Target: PTS system mannose/fructose/N-acetylgalactosamine-transporter subunit IIB, from the Terrabacteria group: MIVQVRLDERLIHGEVTTKWLSHLKATHIVVVNDAMANDKFQRNLLKMSVPTNYKCLILSVEKAIDILNDTRSEKLAIFVVVRNPQDLLTLVENVPSINEVNIANFGYLVKADVENKTMINRCLSLDEDDIRCIRLVQEKVPNNYHQVLSDTQKINIKI

Starting binder: NFLEEFKRRLEEAIREVYGESDSEKVSRDADAVIEFLRSIHKPGGPGRELERRLARLKEDEDDDDAETVRQFIRIVAYAYFLFVENQ

Modelled complex:
């Protein structure tokens, strides 16, 4: 069971990620990013960043769709993290079991120097295509929100 | 100085083991290893946490990645040795 899909451009970020894993009672974290899946050094280092009581997978978008649609995944508590809105939309379009999306962080590390962005808040700075993708995600997944830290309030964001 | 020499030696090891020719990527990879080691280093205890995480990495490898995981472990072990030697 996918307990949450989180949009977070940092992917795994120290204690923030660990607190989310604990809060969600996750057993598995799946990082979905083509570049990280194909960089064996960075992939191994990313796995090292997760405490040993969690199973960590770093997958391409295509492989993540296959694994998350496999019925054997239904018994697991899976926390999914993606870097960008385009990959988030691709997952939501191809993984029907995604029922909860957290639009947490994007645009201040990736595309930091891109012009003509809408600054939603300190955590979200979105260009036109980012907004298009997130709107489509929100249409497909009614249970969506903005929550950076696991102990803060969920914010209903209309992109 | 010691930190520049530490990073330089780590970069050489990464280039040799992985055959990576992109100097900016090698520098970023070295920085990431150093940052990871700082995050787990504690007086009297950090070696055990490193051992547990390396053991998990080894258990999680698939057949096609076994050599790559061994190479990664060599780099991290070498970096940790250098890190401890300079404390």
């Amino acid at each position: 069971m996918i307990v949450q899909v989180r949009l977070d451009e940092r992917l795994i970020h120290g204690e923030v990620t660990t607190k989310w894993l604990s809060h969600l009672k996750a057993t598995h974290i799946v990082v979905v990013n083509d570049a990280m899946a194909n960089d064996k050094f960075q992939r191994n280092l990313l796995k090292m960043s997760v405490p040993t009581n969690y199973k960590c997978l770093i997958l391409s978008v295509e492989k993540a769709i296959d694994i998350l649609n496999d019925t054997r995944s239904e018994k697991l508590a899976i926390f999914v993290v993606v870097r960008n809105p385009q990959d988030l939309l691709t997952l939501v379009e191809n993984v029907p079991s995604i029922n909860e999306v957290n639009i947490a962080n994007f645009g201040y590390l990736v595309k930091a120097d891109v012009e003509n962005k809408t600054m939603i808040n300190r955590c979200l700075s979105l260009d036109e295509d980012d907004i298009r993708c997130i709107r489509l995600v929100q249409e497909k997944v009614p249970n969506n929100y903005h929550q950076v830290l696991s102990d803060t309030q969920k914010i209903n964001i209309k992109i | 100085n010691f930190l520049e020499e530490f990073k330089r030696r780590l970069e050489e090891a990464i280039r040799e083991v992985y055959g990576e020719s992109d100097s900016e990527k090698v520098s970023r990879d070295a920085d990431a290893v150093i940052e990871f080691l700082r995050s787990i280093h504690k007086p009297g205890g950090p070696g055990r946490e490193l051992e547990r995480r390396l053991a998990r990495l080894k258990e999680d490898e698939d057949d096609d990645d076994a050599e790559t995981v061994r190479q990664f472990i060599r780099i991290v072990a070498y970096a940790y040795f250098l890190f401890v030697e300079n404390q």

Every structure and binding outcome here is computed by a model, not measured.

## Design 1

Is the binder with A32F worth synthesizing for tighter binding?

Prediction: No, it probably binds far worse than the reference (the best design so far, here the starting binder). A32, on binder helix 2, only grazes target Q42 and L45. The variant has no reliable pose, perhaps because a phenyl ring cannot fit there.

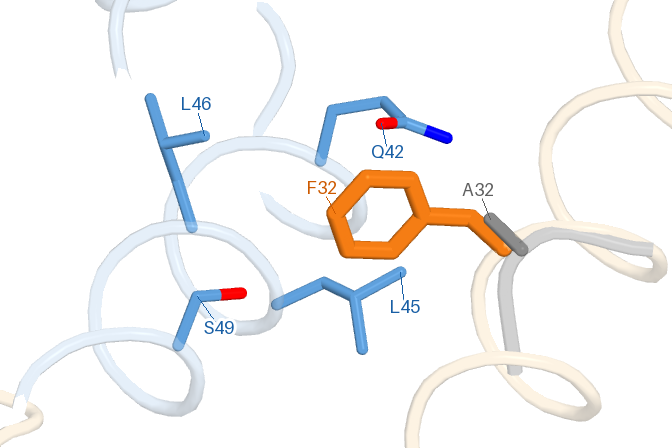
A32F overlaid on the reference pose, with the old side chain gray, the new one orange and target Q42, L45, L46 and S49 blue. The close-ups each come from a single predicted structure, whose polar contacts are dashed; a bond that most other predictions lack is treated as absent in the text.

## Design 2

Weaker or stronger: the binder with Y18R+R56K?

Prediction: Much weaker. Y18, on helix 1, packs against target F41, while R56, on helix 3, hydrogen-bonds to the target backbone at K47, V50, P51 and Y54. No dependable pose emerges, and either swap could be responsible.

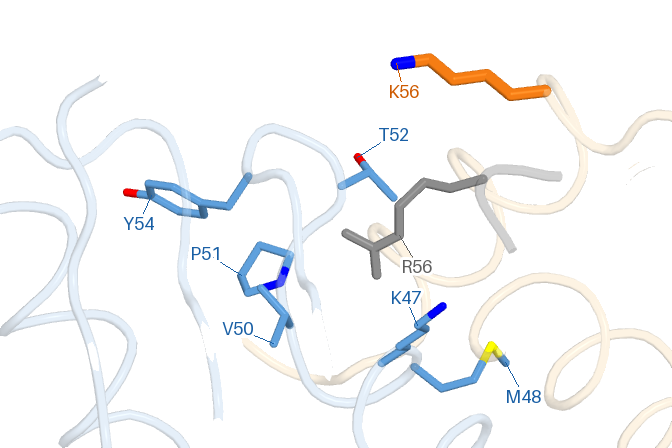
R56K overlaid on the reference pose, near target K47, M48 and V50 to T52.

## Design 3

Is complex formation favoured or disfavoured by A32E+L50M+R53L?

Prediction: Disfavoured. On helix 3, L50 merely brushes target M48, but R53 hydrogen-bonds to that residue's backbone, which leucine's side chain cannot do. That loss or a crowded E32 may matter, though the pose is too uncertain to tell.

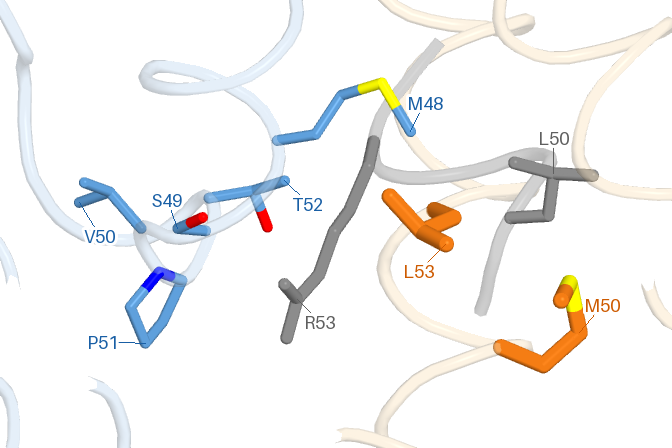
R53L and L50M beside target M48 to T52.

## Design 4

For tighter binding, is R53E+R56A worth making?

Prediction: No, it probably binds far worse. The modelled pose is unreliable. Neither replacement can donate side-chain hydrogen bonds, so helix 3 plausibly loses its grip on the target's backbone carbonyls.

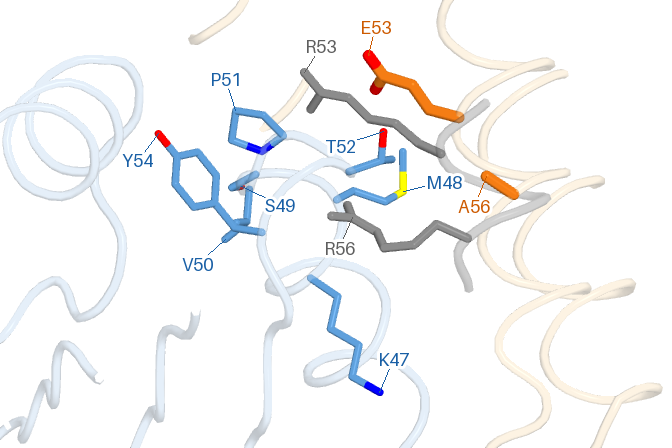
R56A and R53E beside target K47 to T52 and Y54.

## Design 5

Does D29E+R56E+F72W make the binder weaker or stronger?

Prediction: Much weaker. D29, on helix 2, hydrogen-bonds to target Q42, and F72, on helix 4, nestles against target F41, N44, L45 and M48. Enlarging both while reversing the charge at 56 leaves no trustworthy pose and no single culprit.

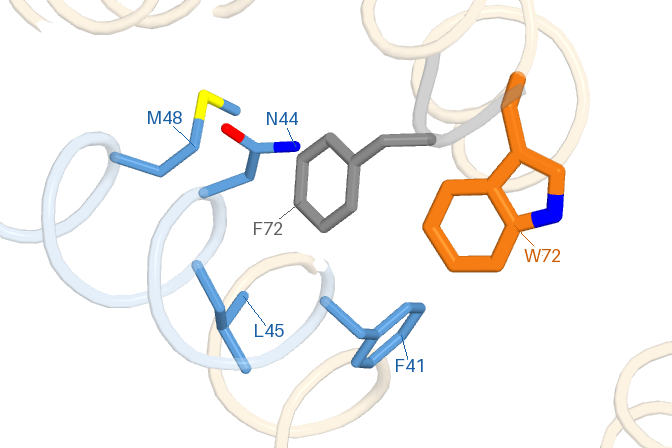
F72W overlaid on the reference pose, near target F41, N44, L45 and M48.

## Design 6

Does T68F favour or disfavour the complex?

Prediction: Favoured, so this becomes the reference. T68, on helix 4, rests against target K40. Phenylalanine keeps that contact and also reaches target F41, probably burying more nonpolar surface.

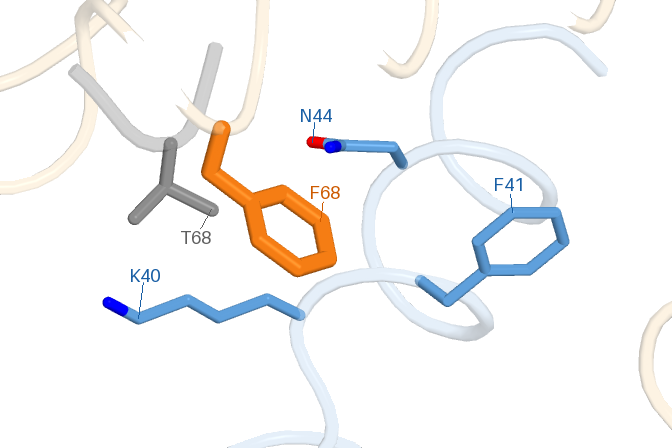
T68F beside target K40, F41 and N44.

## Design 7

Is F72W+I75Y worth synthesizing?

Prediction: No, it probably binds far worse. F72 and I75, a helical turn apart, both contact target F41 in the reference. The larger rings may overfill this space, although the model gives no firm pose to confirm it.

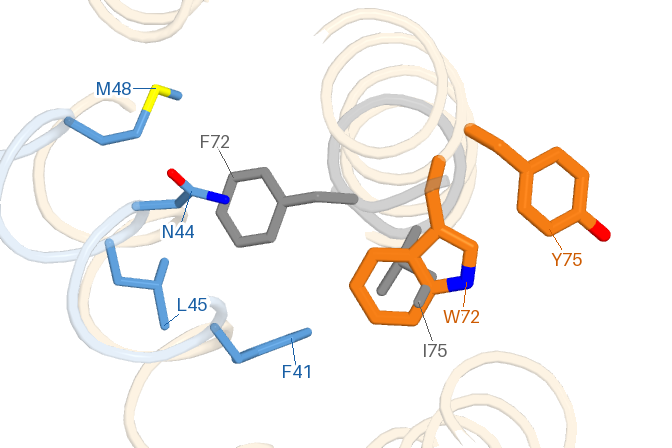
F72W and I75Y overlaid on the reference pose, near target F41, N44, L45 and M48.

## Design 8

Weaker or stronger: the binder with R56K alone?

Prediction: Neither, and the reference stays. Lysine still touches target T52, but gives up arginine's backbone hydrogen bonds and sits near the like charge of target K55. The contacts do not explain this tolerance. It points to Y18R as the likelier problem in design 2, though that design lacked T68F.

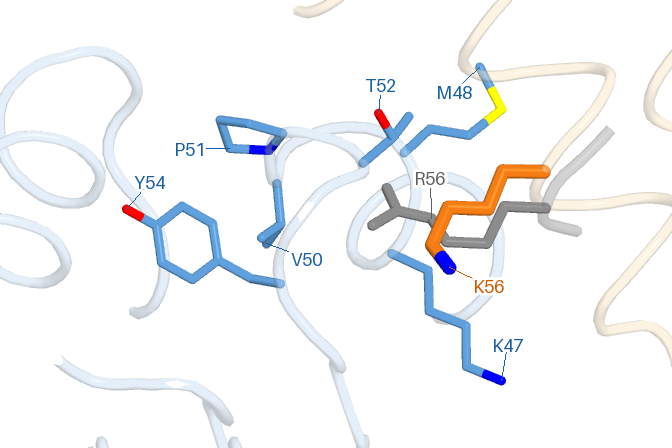
R56K beside target K47, M48, V50 to T52 and Y54.

## Design 9

Is complex formation favoured or disfavoured by V33I+L57A?

Prediction: Disfavoured. On helix 2, I33 keeps valine's contact with target F41 but loses target L45. On helix 3, alanine gives up leucine's packing against target N44, K47 and M48. The binder shifts, and its new contacts elsewhere apparently cannot make up for the lost packing.

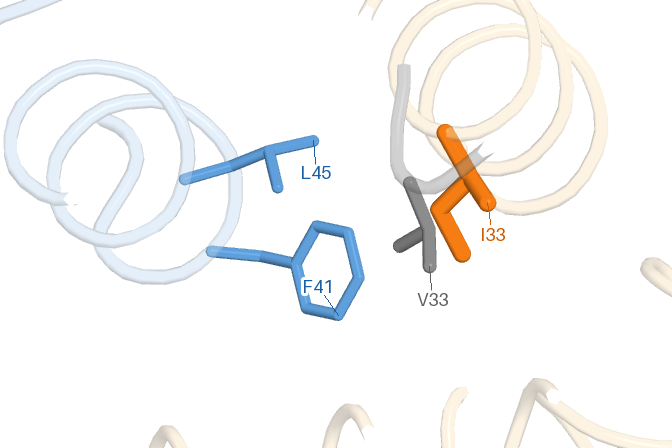
V33I beside target F41 and L45.

## Design 10

Would F36L+R53L be worth making for a tighter complex?

Prediction: No, it probably binds worse. F36, on helix 2, spans target L45 and M48, whereas leucine reaches only M48. L53 also touches target M48, but without arginine's hydrogen bond or its contact with target T52. The pose moves and binder R56 loses part of its backbone bonding, so the damage may spread beyond the swaps.

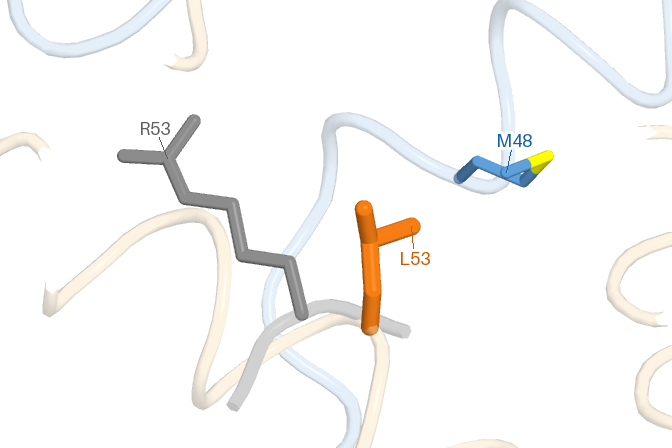
R53L beside target M48, with the old binder overlaid on the new pose.

## Design 11

Weaker or stronger: the binder with Y18L+D60E?

Prediction: Stronger, and both swaps join the reference. Leucine preserves tyrosine's packing against target F41, so an aromatic ring seems unnecessary at 18. D60, on helix 3, only skims target K47 in the outgoing reference, while the longer glutamate forms a salt bridge with target K55. Either swap may supply the gain.

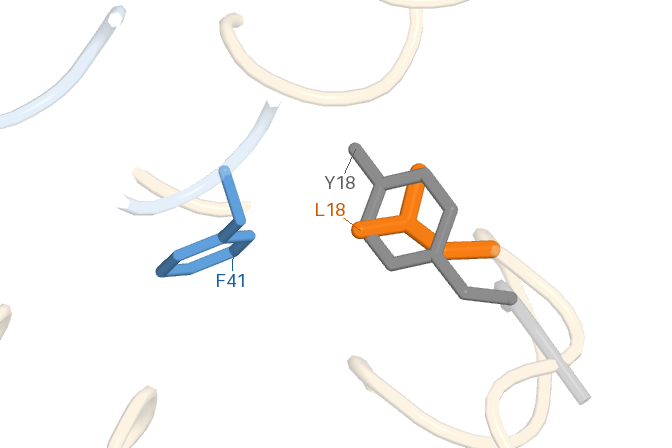
Y18L beside target F41.

## Design 12

Does A32S+P46S+D65E favour or disfavour the complex?

Prediction: Favoured, and all three are carried forward. Serine stays small at 32 while adding a hydrogen bond to target Q42. Position 46, on helix 3, has no lasting target contact before or after. In a binder loop, E65 keeps aspartate's salt bridge to target R43 but drops the one to target K40. The new hydrogen bond is a plausible benefit, but is not tested alone.

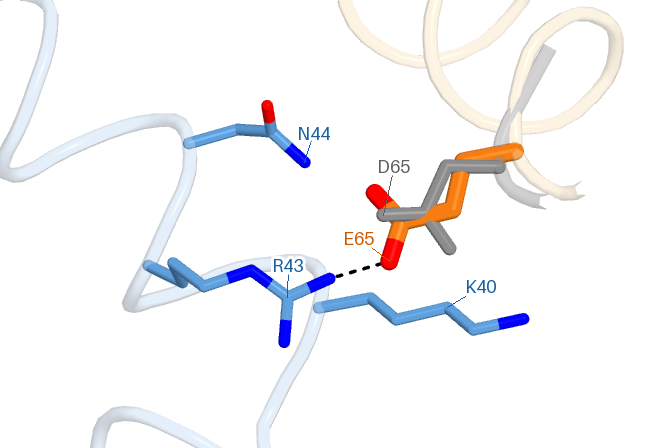
D65E beside target K40, R43 and N44.

## Design 13

Is E11I+D64E worth synthesizing for tighter binding?

Prediction: Probably not; binding looks about the same, and the reference stays. Position 11, on helix 1, and position 64, in a loop, make no persistent target contact in either design, which likely explains the indifference.

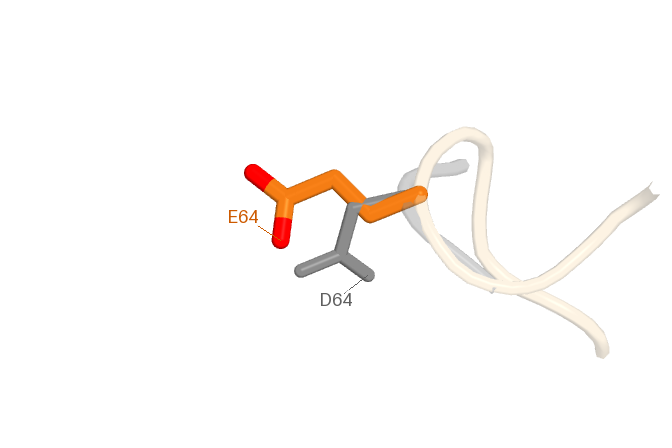
D64E, with no target residue close enough to draw.

## Design 14

Does P43Q+F72L make the binder weaker or stronger?

Prediction: Much weaker. Binder loop position 43 stays clear of the target. L72 only grazes target F41 and gives up phenylalanine's packing on target N44, L45 and M48, while nearby salt bridges rearrange. An underfilled interface is the likely cause, though losing the proline could contribute.

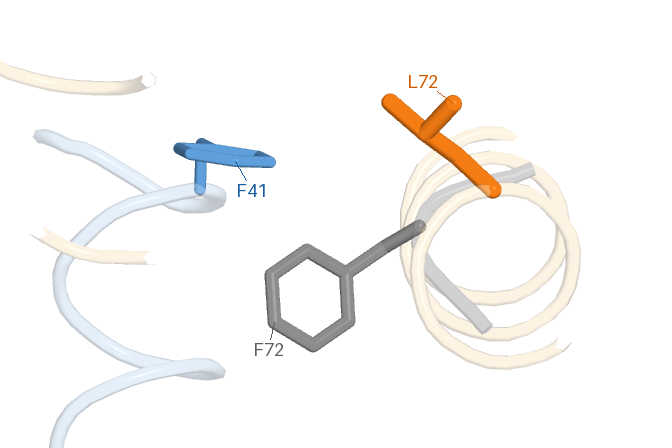
F72L beside target F41, with the old binder overlaid on the new pose.

## Design 15

Is complex formation favoured or disfavoured by R53V+E65D?

Prediction: Disfavoured. Valine touches target M48 but loses the backbone hydrogen bond and the contact with target T52. D65 regains its salt bridge to target K40 and keeps target R43. Every design replacing R53 fares worse, which suggests arginine matters, although it is never swapped alone.

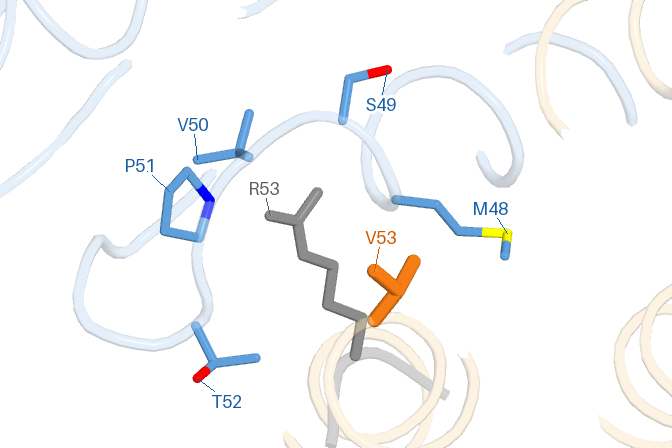
R53V beside target M48 to T52.

## What the target wants

The best overall is design 12, which carries Y18L+A32S+P46S+D60E+D65E+T68F and is predicted to bind far better than the starting binder.

Final binder: NFLEEFKRRLEEAIREVLGESDSEKVSRDADSVIEFLRSIHKPGGSGRELERRLARLKEEEDDDEAEFVRQFIRIVAYAYFLFVENQ

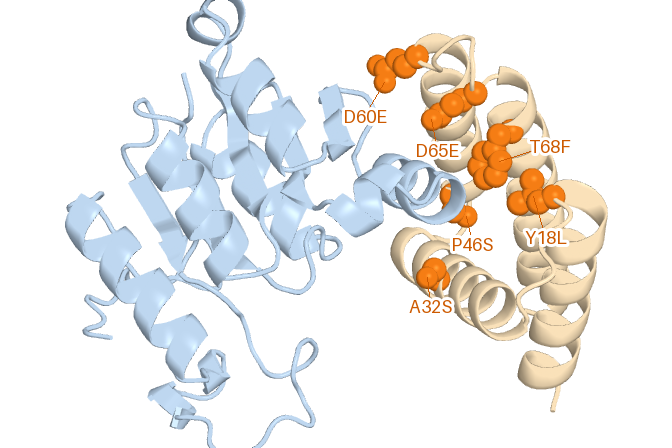
The final complex, with the target pale blue, the binder pale orange and the changed side chains as orange spheres.

The predictions favour a fitted nonpolar surface around target F41, L45 and M48, supplied by binder I14, L18, V33, F36, L54, L57, F68 and F72. F68 is the only gain isolated by a single swap. Phenylalanine appears to be the right size at 72, since designs with tryptophan or leucine there all fare far worse.

Around that core, they favour a small residue at binder 32, such as serine bonding to target Q42, and arginine at 53 to reach the backbone of target M48. Position 56 accepts arginine or lysine. Binder E60 and E65 pair with target K55 and R43, while binder K25 pairs with target D39.

The predictions argue against bulk at binder 32 and, less directly because the swaps come in groups, against charge at 18, shorter side chains at 36 or 57, and losing the positive charge at 53 or 56.